Nanobody edits against a DUF5666 domain-containing protein

The surface this binder covers is a patch of strands and neighbouring loops on a DUF5666 domain-containing protein from Nitrospirota. It mixes aromatic and aliphatic side chains with polar and charged ones. The binder is a nanobody (VHH) of 120 residues. Every structure and binding effect described here is computed, not measured.

Target sequence: MAKNGLRFTTTGLFLLTVLWLCSMASAKDQEPFHVLGTVTSIDAKHIEVKTAKGSVVSLLLTKQVKYKNKGNPKSLDPPAVGDRVIIEASKDEKNKKVIATVVHYSAMRNAPPSR

Starting binder: QVQLVESGGGLVQAGGSLRLSCAASGFTDSDEWMGWYRQAPGKQRELVAAIDDGGRTFYADFVEGRFTISRGNAKNTVYLQMNSLSVEDTAVYYCATQTITAGGTPYRYWGQGTQVTVSS

Folding the sequences together gives this model.
Amino acid sequence: MAKNGLRFTTTGLFLLTVLWLCSMASAKDQEPFHVLGTVTSIDAKHIEVKTAKGSVVSLLLTKQVKYKNKGNPKSLDPPAVGDRVIIEASKDEKNKKVIATVVHYSAMRNAPPSR
Amino acid sequence: QVQLVESGGGLVQAGGSLRLSCAASGFTDSDEWMGWYRQAPGKQRELVAAIDDGGRTFYADFVEGRFTISRGNAKNTVYLQMNSLSVEDTAVYYCATQTITAGGTPYRYWGQGTQVTVSS
Repeated sequence: MAKNGLRFTTTGLFLLTVLWLCSMASAKDQEPFHVLGTVTSIDAKHIEVKTAKGSVVSLLLTKQVKYKNKGNPKSLDPPAVGDRVIIEASKDEKNKKVIATVVHYSAMRNAPPSR
Repeated sequence: QVQLVESGGGLVQAGGSLRLSCAASGFTDSDEWMGWYRQAPGKQRELVAAIDDGGRTFYADFVEGRFTISRGNAKNTVYLQMNSLSVEDTAVYYCATQTITAGGTPYRYWGQGTQVTVSS
């Protein structure tokens, strides 16, 4: 019994099932990281975003960053100051920096809320 | 401590509709937005839709026109109306909220997720 195909009582079987289900639920350990707000500053290396509550988050721009303009999907242009953005980011824990990987934006000039 | 509870997932035929709900409890003053993410098997979790404290909405490119995010009468509830569903929308859908600490560092809370399965 202890060598192969250990037969568990009903209690043992339930415990194994619970542990297995807990392991399957670990998907949240790979959380994406996003910043939502309005661009207050942008240059070649940094973007600063003001959140709805007024906090400012600074993110590093690299050459690998992707810009996605909702109003013009073919454009590769970065957002402008005043544009609303949602930025997919990662943390560089060694240097304590937040790095933007994908910047989604809508030009704020005459764009209505998207539905 | 914020807790998020999703509901409304299930099995639906392609072309059908579902309405997801998320209720938040344990509010903090620093909640910035609420939204929905999804994760299909073998793929990374991706943003679907978000709504900020002022009611402004954002949708991922793949969602535009089919899904609508909204807040309930109590601002601690968010809905995702999903229309014209296809097999590619099959995923676990997670409610999320984001807060900013006093030091300006974002922090996010997740729900446990609700399964949406679209059959052809």

Numbering runs sequentially along each chain and follows no antibody scheme. In the starting model, the binder's CDR1 places Glu32 against target Thr51 and Lys53, and Trp33 against target Leu36. CDR2 meets target Lys53, Arg84 and Ile86, while CDR3 lies along target Pro32, Phe33, His34, Ser55 and Val57. The framework also takes part, notably at target His34. Each step edits the baseline, the best design so far, and is compared with it.

1. What is the impact of changing aspartate 31 to threonine in CDR1? Prediction: binding strength is essentially unaffected. Both side chains only graze target Lys53, so this position seems to have little direct hold on the target. The starting design remains the baseline.

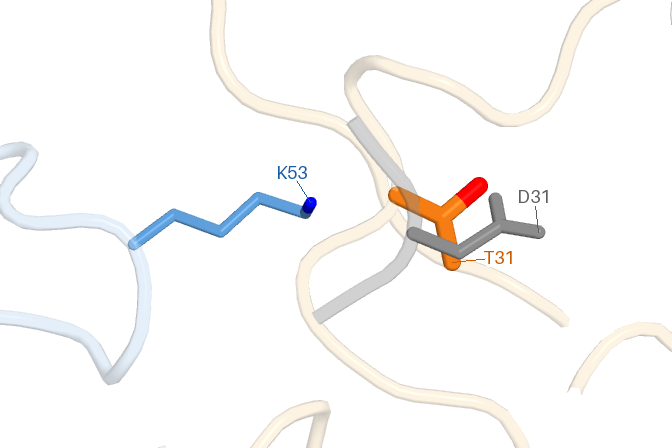
Aspartate 31 to threonine beside target Lys53, with the old side chain gray, the new one orange and the target residue blue. In every panel, a dashed line is a polar contact in that particular model; some don't hold up in repeat predictions, and the text doesn't count them.

2. Is glycine 104 to tyrosine, in CDR3, likely to hurt the interaction? Prediction: no, it probably stays about the same. Binder Gly104 brushes target Val56 and Val57, and the much larger tyrosine finds no lasting partner. The added bulk apparently goes unused, and the edit is not kept.

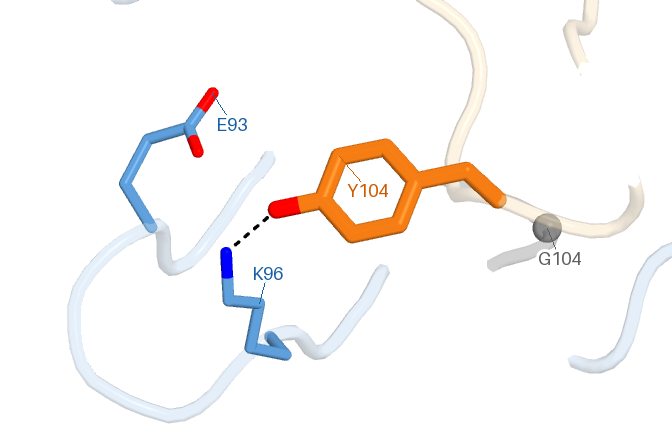
Glycine 104 to tyrosine with target Glu93 and Lys96, the old binder laid onto the new pose.

3. Does arginine 108 to tyrosine, in CDR3, make the binder stick better? Prediction: yes, it improves binding. Binder Arg108 rests against target Phe33 and hydrogen bonds to the backbone of target Pro32. Tyrosine keeps the Phe33 contact and bonds to the backbone of target His34 instead. A neutral side chain may suit this spot better than a charged one, which is costly to shield from water. The edit enters the baseline.

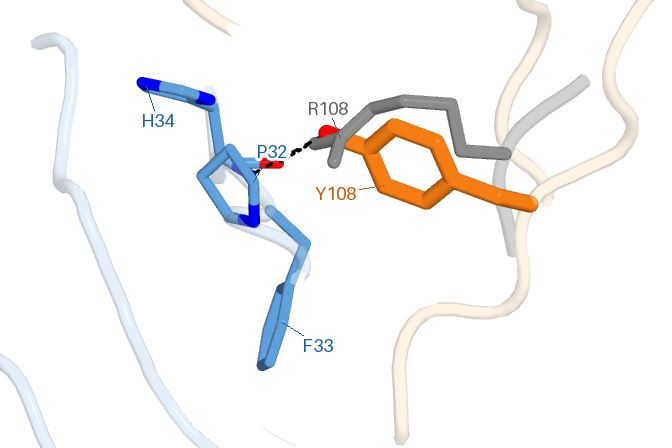
Arginine 108 to tyrosine with target Pro32, Phe33 and His34.

4. How does isoleucine 100 to valine, in CDR3, affect binding strength? Prediction: it is about unchanged. Valine is one carbon smaller but still branched and hydrophobic, and like isoleucine it sits against target Ser55 and Val57. Binder Gln98 loses its hydrogen bond to the backbone of target His34 at no evident cost. The baseline keeps isoleucine.

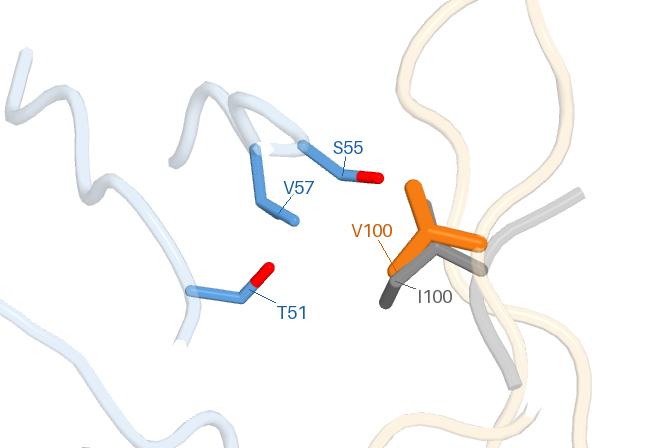
Isoleucine 100 to valine with target Thr51, Ser55 and Val57.

5. Are tryptophan 33 to phenylalanine in CDR1 and aspartate 52 to phenylalanine in CDR2 likely to hurt the interaction together? Prediction: yes, they likely hurt it badly. In the baseline, binder Trp33 lies against target Leu36 and binder Asp52 against target Ala52. The edited binder cannot be placed reliably, so its contacts are unknown. The smaller ring at 33, the added bulk and lost charge at 52, or both could be responsible. Neither edit is kept.

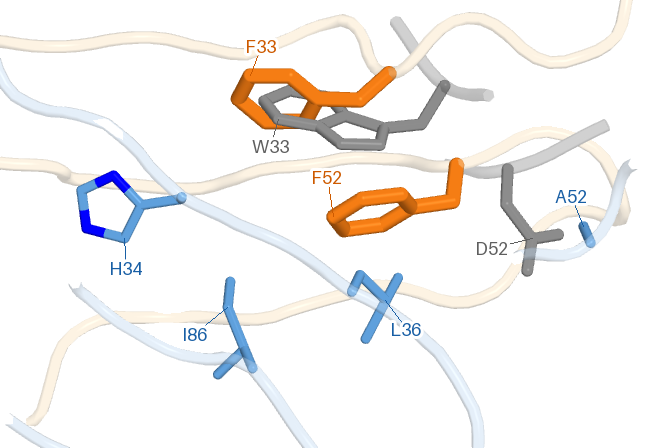
Tryptophan 33 and aspartate 52, each changed to phenylalanine, with target His34, Leu36, Ala52 and Ile86.

6. Does pairing glutamate 32 to leucine in CDR1 with tyrosine 108 to phenylalanine in CDR3 make the binder stick better? Prediction: no, it makes binding worse. Binder Glu32 hydrogen bonds to target Thr51 and Ser55, and binder Tyr108 to the backbone of target His34. Neither new side chain can form such bonds, which may explain the loss. However, the new model is too uncertain to show contacts, and the two effects cannot be separated. The baseline stands.

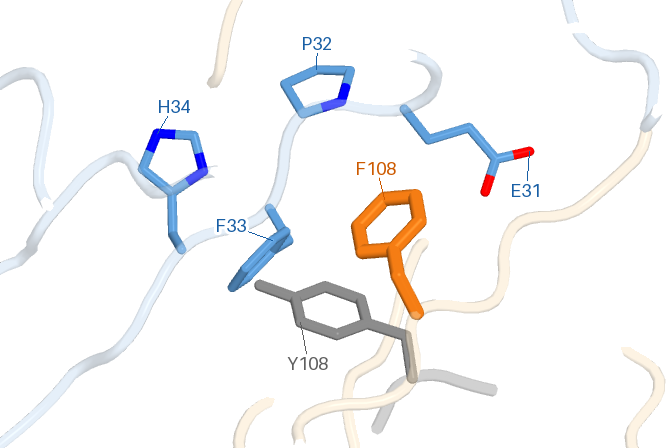
Tyrosine 108 to phenylalanine with target Glu31, Pro32, Phe33 and His34.

7. What does glutamate 32 to aspartate do to binding strength? Prediction: it has little effect. The shorter acid gives up the hydrogen bonds to target Thr51 and Ser55, but leans on target Lys53 and bonds to its backbone. One set of polar contacts appears to stand in for another. Glutamate stays in the baseline.

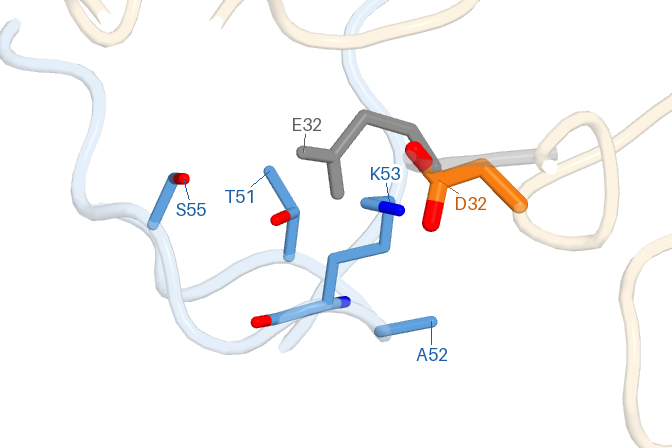
Glutamate 32 to aspartate with target Thr51, Ala52, Lys53 and Ser55.

8. Would aspartate 52 to tyrosine hurt the interaction? Prediction: yes, it likely does. Binder Asp52 fits against Ala52 in a target loop, and with tyrosine there the complex has no dependable arrangement. A large ring may crowd a space suited to a small acid. That reading agrees with step 5, although that step also carries another edit. The tyrosine is dropped.

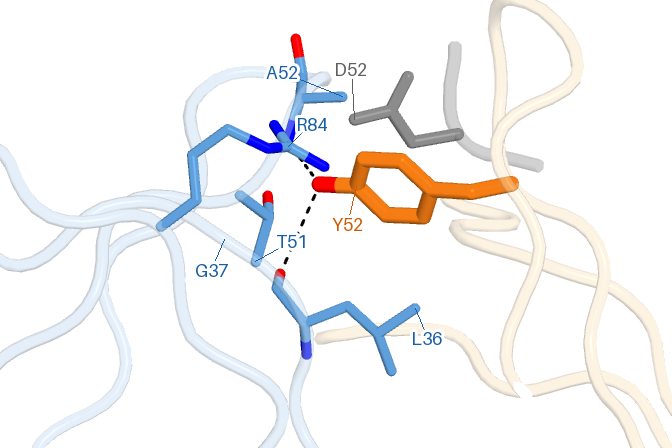
Aspartate 52 to tyrosine with target Leu36, Gly37, Thr51, Ala52 and Arg84.

9. Does glutamate 32 to valine give the binder a better hold? Prediction: no, binding gets worse. Valine's side chain cannot replace the hydrogen bonds to target Thr51 and Ser55, and where the edited binder sits is uncertain. Alongside steps 6 and 7, this suggests that position 32 needs a polar, perhaps acidic, group more than an exact length. The baseline is unchanged.

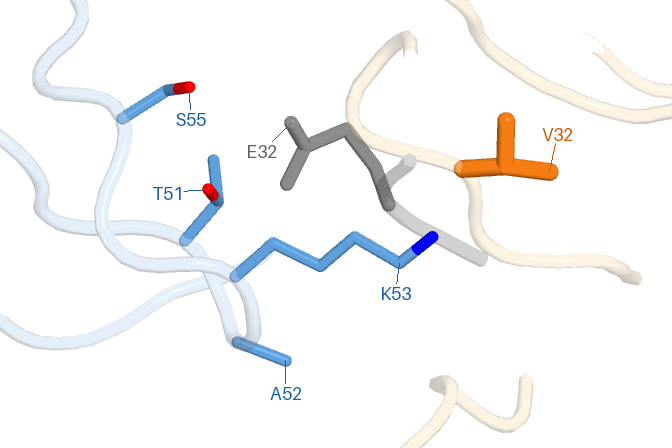
Glutamate 32 to valine with target Thr51, Ala52, Lys53 and Ser55.

10. What is the combined impact of aspartate 31 to isoleucine in CDR1 and aspartate 53 to alanine in CDR2? Prediction: binding strength increases. Position 31 still only skims target Lys53, and position 53 still rests on it. The gains appear elsewhere: binder Ser30 meets target Lys53, binder Trp33 hydrogen bonds to the backbone of target His34, and the backbone of binder Pro106 bonds to target Lys91. Removing two acids that form no salt bridge with the target may let the loops settle closer, though neither edit can be credited alone. Both enter the baseline.

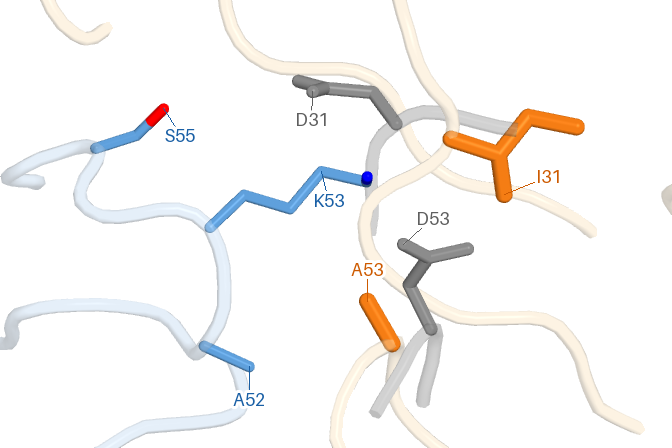
Aspartate 31 to isoleucine and aspartate 53 to alanine with target Ala52, Lys53 and Ser55.

11. Is tyrosine 108 to glutamine likely to hurt the interaction? Prediction: no, it should help a great deal. In the current baseline, binder Tyr108 lies against target Phe33 but no longer shows its hydrogen bond to the target backbone. Glutamine makes the same Phe33 contact, so the contacts do not explain the gain. Possibly a slimmer, neutral side chain fits more easily than either tyrosine or arginine. Gln108 is carried forward.

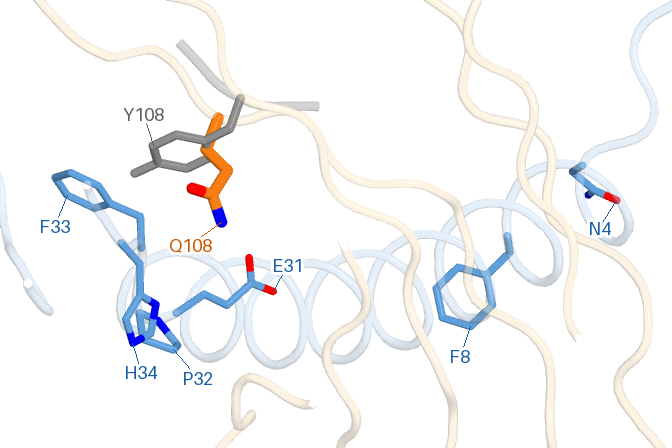
Tyrosine 108 to glutamine with nearby target residues, including Glu31, Pro32, Phe33 and His34.

12. Does isoleucine 100 to serine make the binder stick better? Prediction: no, it weakens binding. Isoleucine covers target Ser55 and Val57, whereas serine hardly reaches Ser55, and the binder shifts. Binder Glu32 loses its bond to target Ser55, binder Trp33 its bond to the backbone of target His34, and binder Arg45 its packing against target Glu31. New contacts with target Ala52 and Pro32 apparently do not compensate. Since valine is tolerated, hydrophobic bulk here probably helps seat the binder. Isoleucine stays.

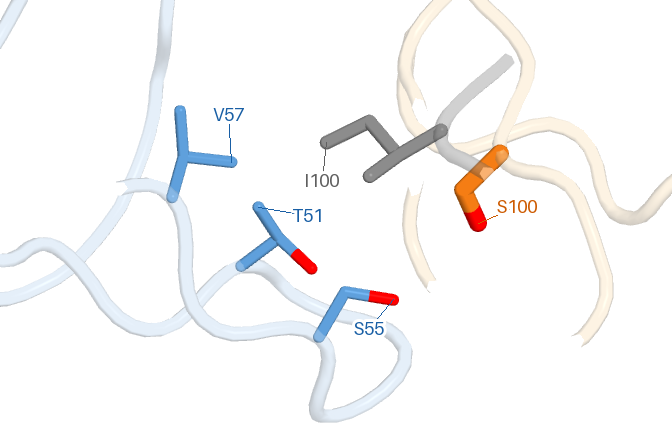
Isoleucine 100 to serine with target Thr51, Ser55 and Val57.

13. How do tryptophan 33 to isoleucine in CDR1 and phenylalanine 58 to leucine in CDR2 together affect binding strength? Prediction: it decreases sharply. Binder Ile33 still touches target Leu36 but lacks tryptophan's packing against target His34 and the hydrogen bond to its backbone. Binder Leu58 keeps the contact with target Ile86. Elsewhere, binder Arg45 loses its salt bridge to target Glu31, while binder Trp110 gains contact with target Pro32. Losing the tryptophan is a plausible cause, but this step does not isolate it. Both edits are dropped.

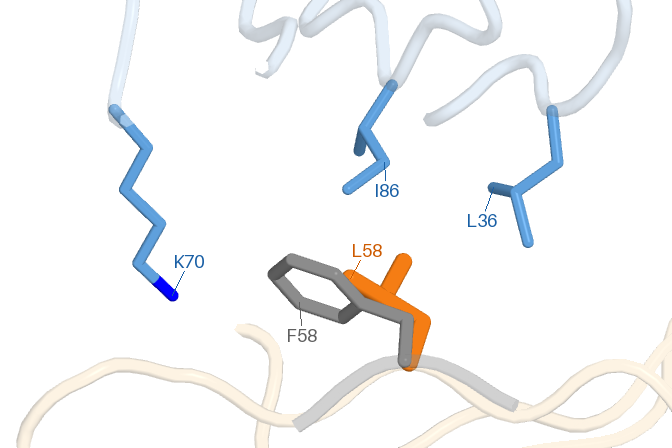
Phenylalanine 58 to leucine with target Leu36, Lys70 and Ile86.

14. Would tyrosine 59 to arginine, in CDR2, harm the interaction? Prediction: no, it probably stays much the same. Neither side chain keeps a steady contact with the target, which may be why even an added charge matters so little. The baseline retains tyrosine.

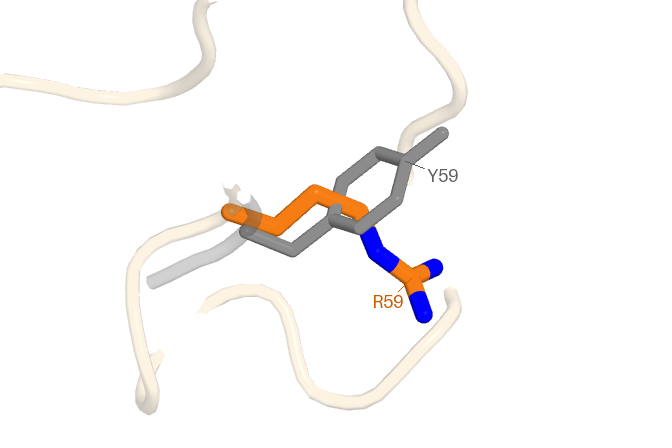
Tyrosine 59 to arginine, with no target residue close enough to be drawn.

15. Does proline 106 to isoleucine, in CDR3, tighten the binder's hold? Prediction: no, binding stays roughly where it is. Proline sits against target Phe33 and Val98, while isoleucine turns to target Val57, and both keep a backbone hydrogen bond to target Lys91. Binder Ile100 loses its contact with target Val57, and binder Glu32 its bond to target Ser55. The exchange appears about even, and proline stays.

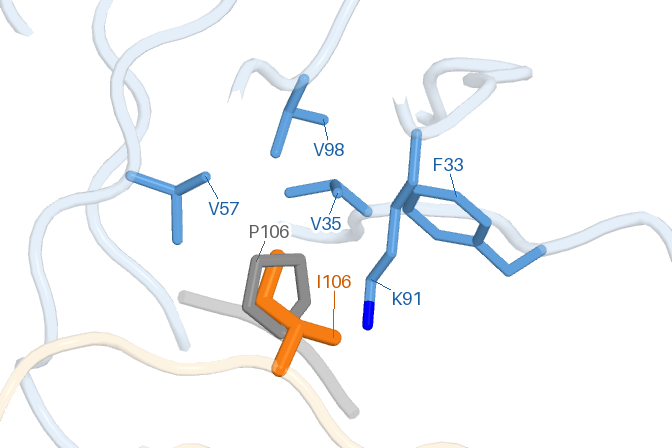
Proline 106 to isoleucine with target Phe33, Val35, Val57, Lys91 and Val98.

16. What is the impact of tyrosine 107 to tryptophan in CDR3? Prediction: binding strength falls greatly. Binder Tyr107 makes only glancing contact with target Lys91. Tryptophan instead lies against target Leu36, with the binder in a different pose. The larger ring may be incompatible with the baseline arrangement, so a lightly contacting position is not necessarily free to change. The edit is not kept.

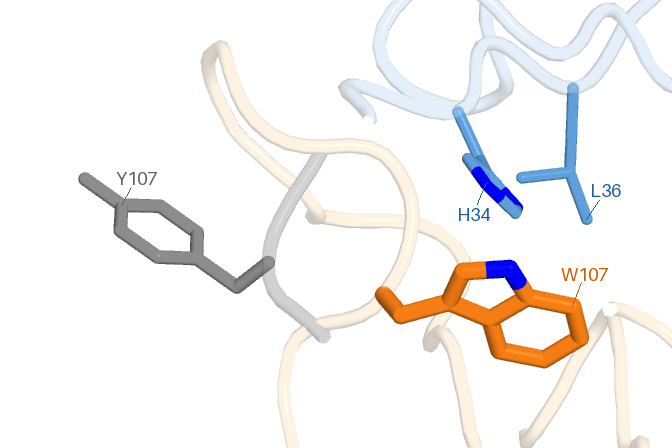
Tyrosine 107 to tryptophan with target His34 and Leu36, the old binder laid onto the new pose.

The best design overall comes from step 11. Relative to the start, it carries aspartate 31 to isoleucine, aspartate 53 to alanine and arginine 108 to glutamine. Its predicted binding is far better than that of the start, and its interface is modelled with confidence.

Final binder: QVQLVESGGGLVQAGGSLRLSCAASGFTDSIEWMGWYRQAPGKQRELVAAIDAGGRTFYADFVEGRFTISRGNAKNTVYLQMNSLSVEDTAVYYCATQTITAGGTPYQYWGQGTQVTVSS

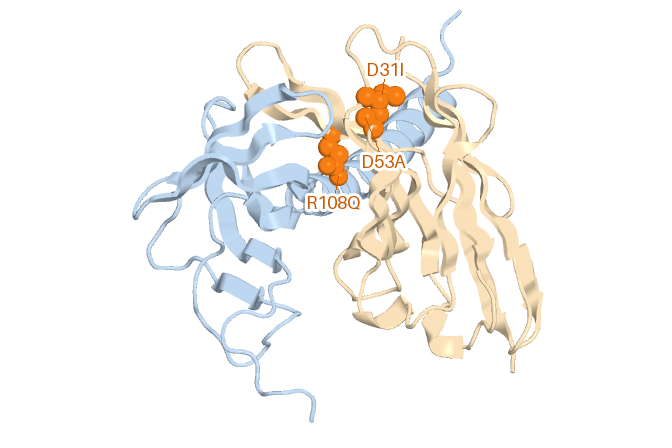
The whole final complex, with the target pale blue, the binder pale orange and the side chains that differ from the start as orange spheres.

On the target's strands, the predictions favor close packing supported by hydrogen bonds. Binder Trp33 spans target His34 and Leu36, with binder Tyr37, Leu47 and Gln98 also gathered around His34. Against target Phe33, position 108 does best with neutral glutamine, ahead of tyrosine and arginine. Position 100 needs a hydrophobic side chain such as isoleucine or valine over target Ser55 and Val57, and position 106 accepts proline or isoleucine while its backbone bonds to target Lys91. Binder Phe58 covers target Ile86, though it and Trp33 are edited only alongside other changes.

Around the target loop holding Ala52 and Lys53, the predictions favor an acid at binder position 32, the small aspartate at binder position 52, and isoleucine with alanine in place of the binder's acids at 31 and 53. In the final model, binder Arg45, Asp52 and Asp61 form salt bridges with target Glu31, Arg84 and Lys70 respectively. The binder changes they disfavor are nonpolar side chains at 32, aromatic rings at 52, serine at 100, tryptophan at 107 and the paired edits that remove Trp33.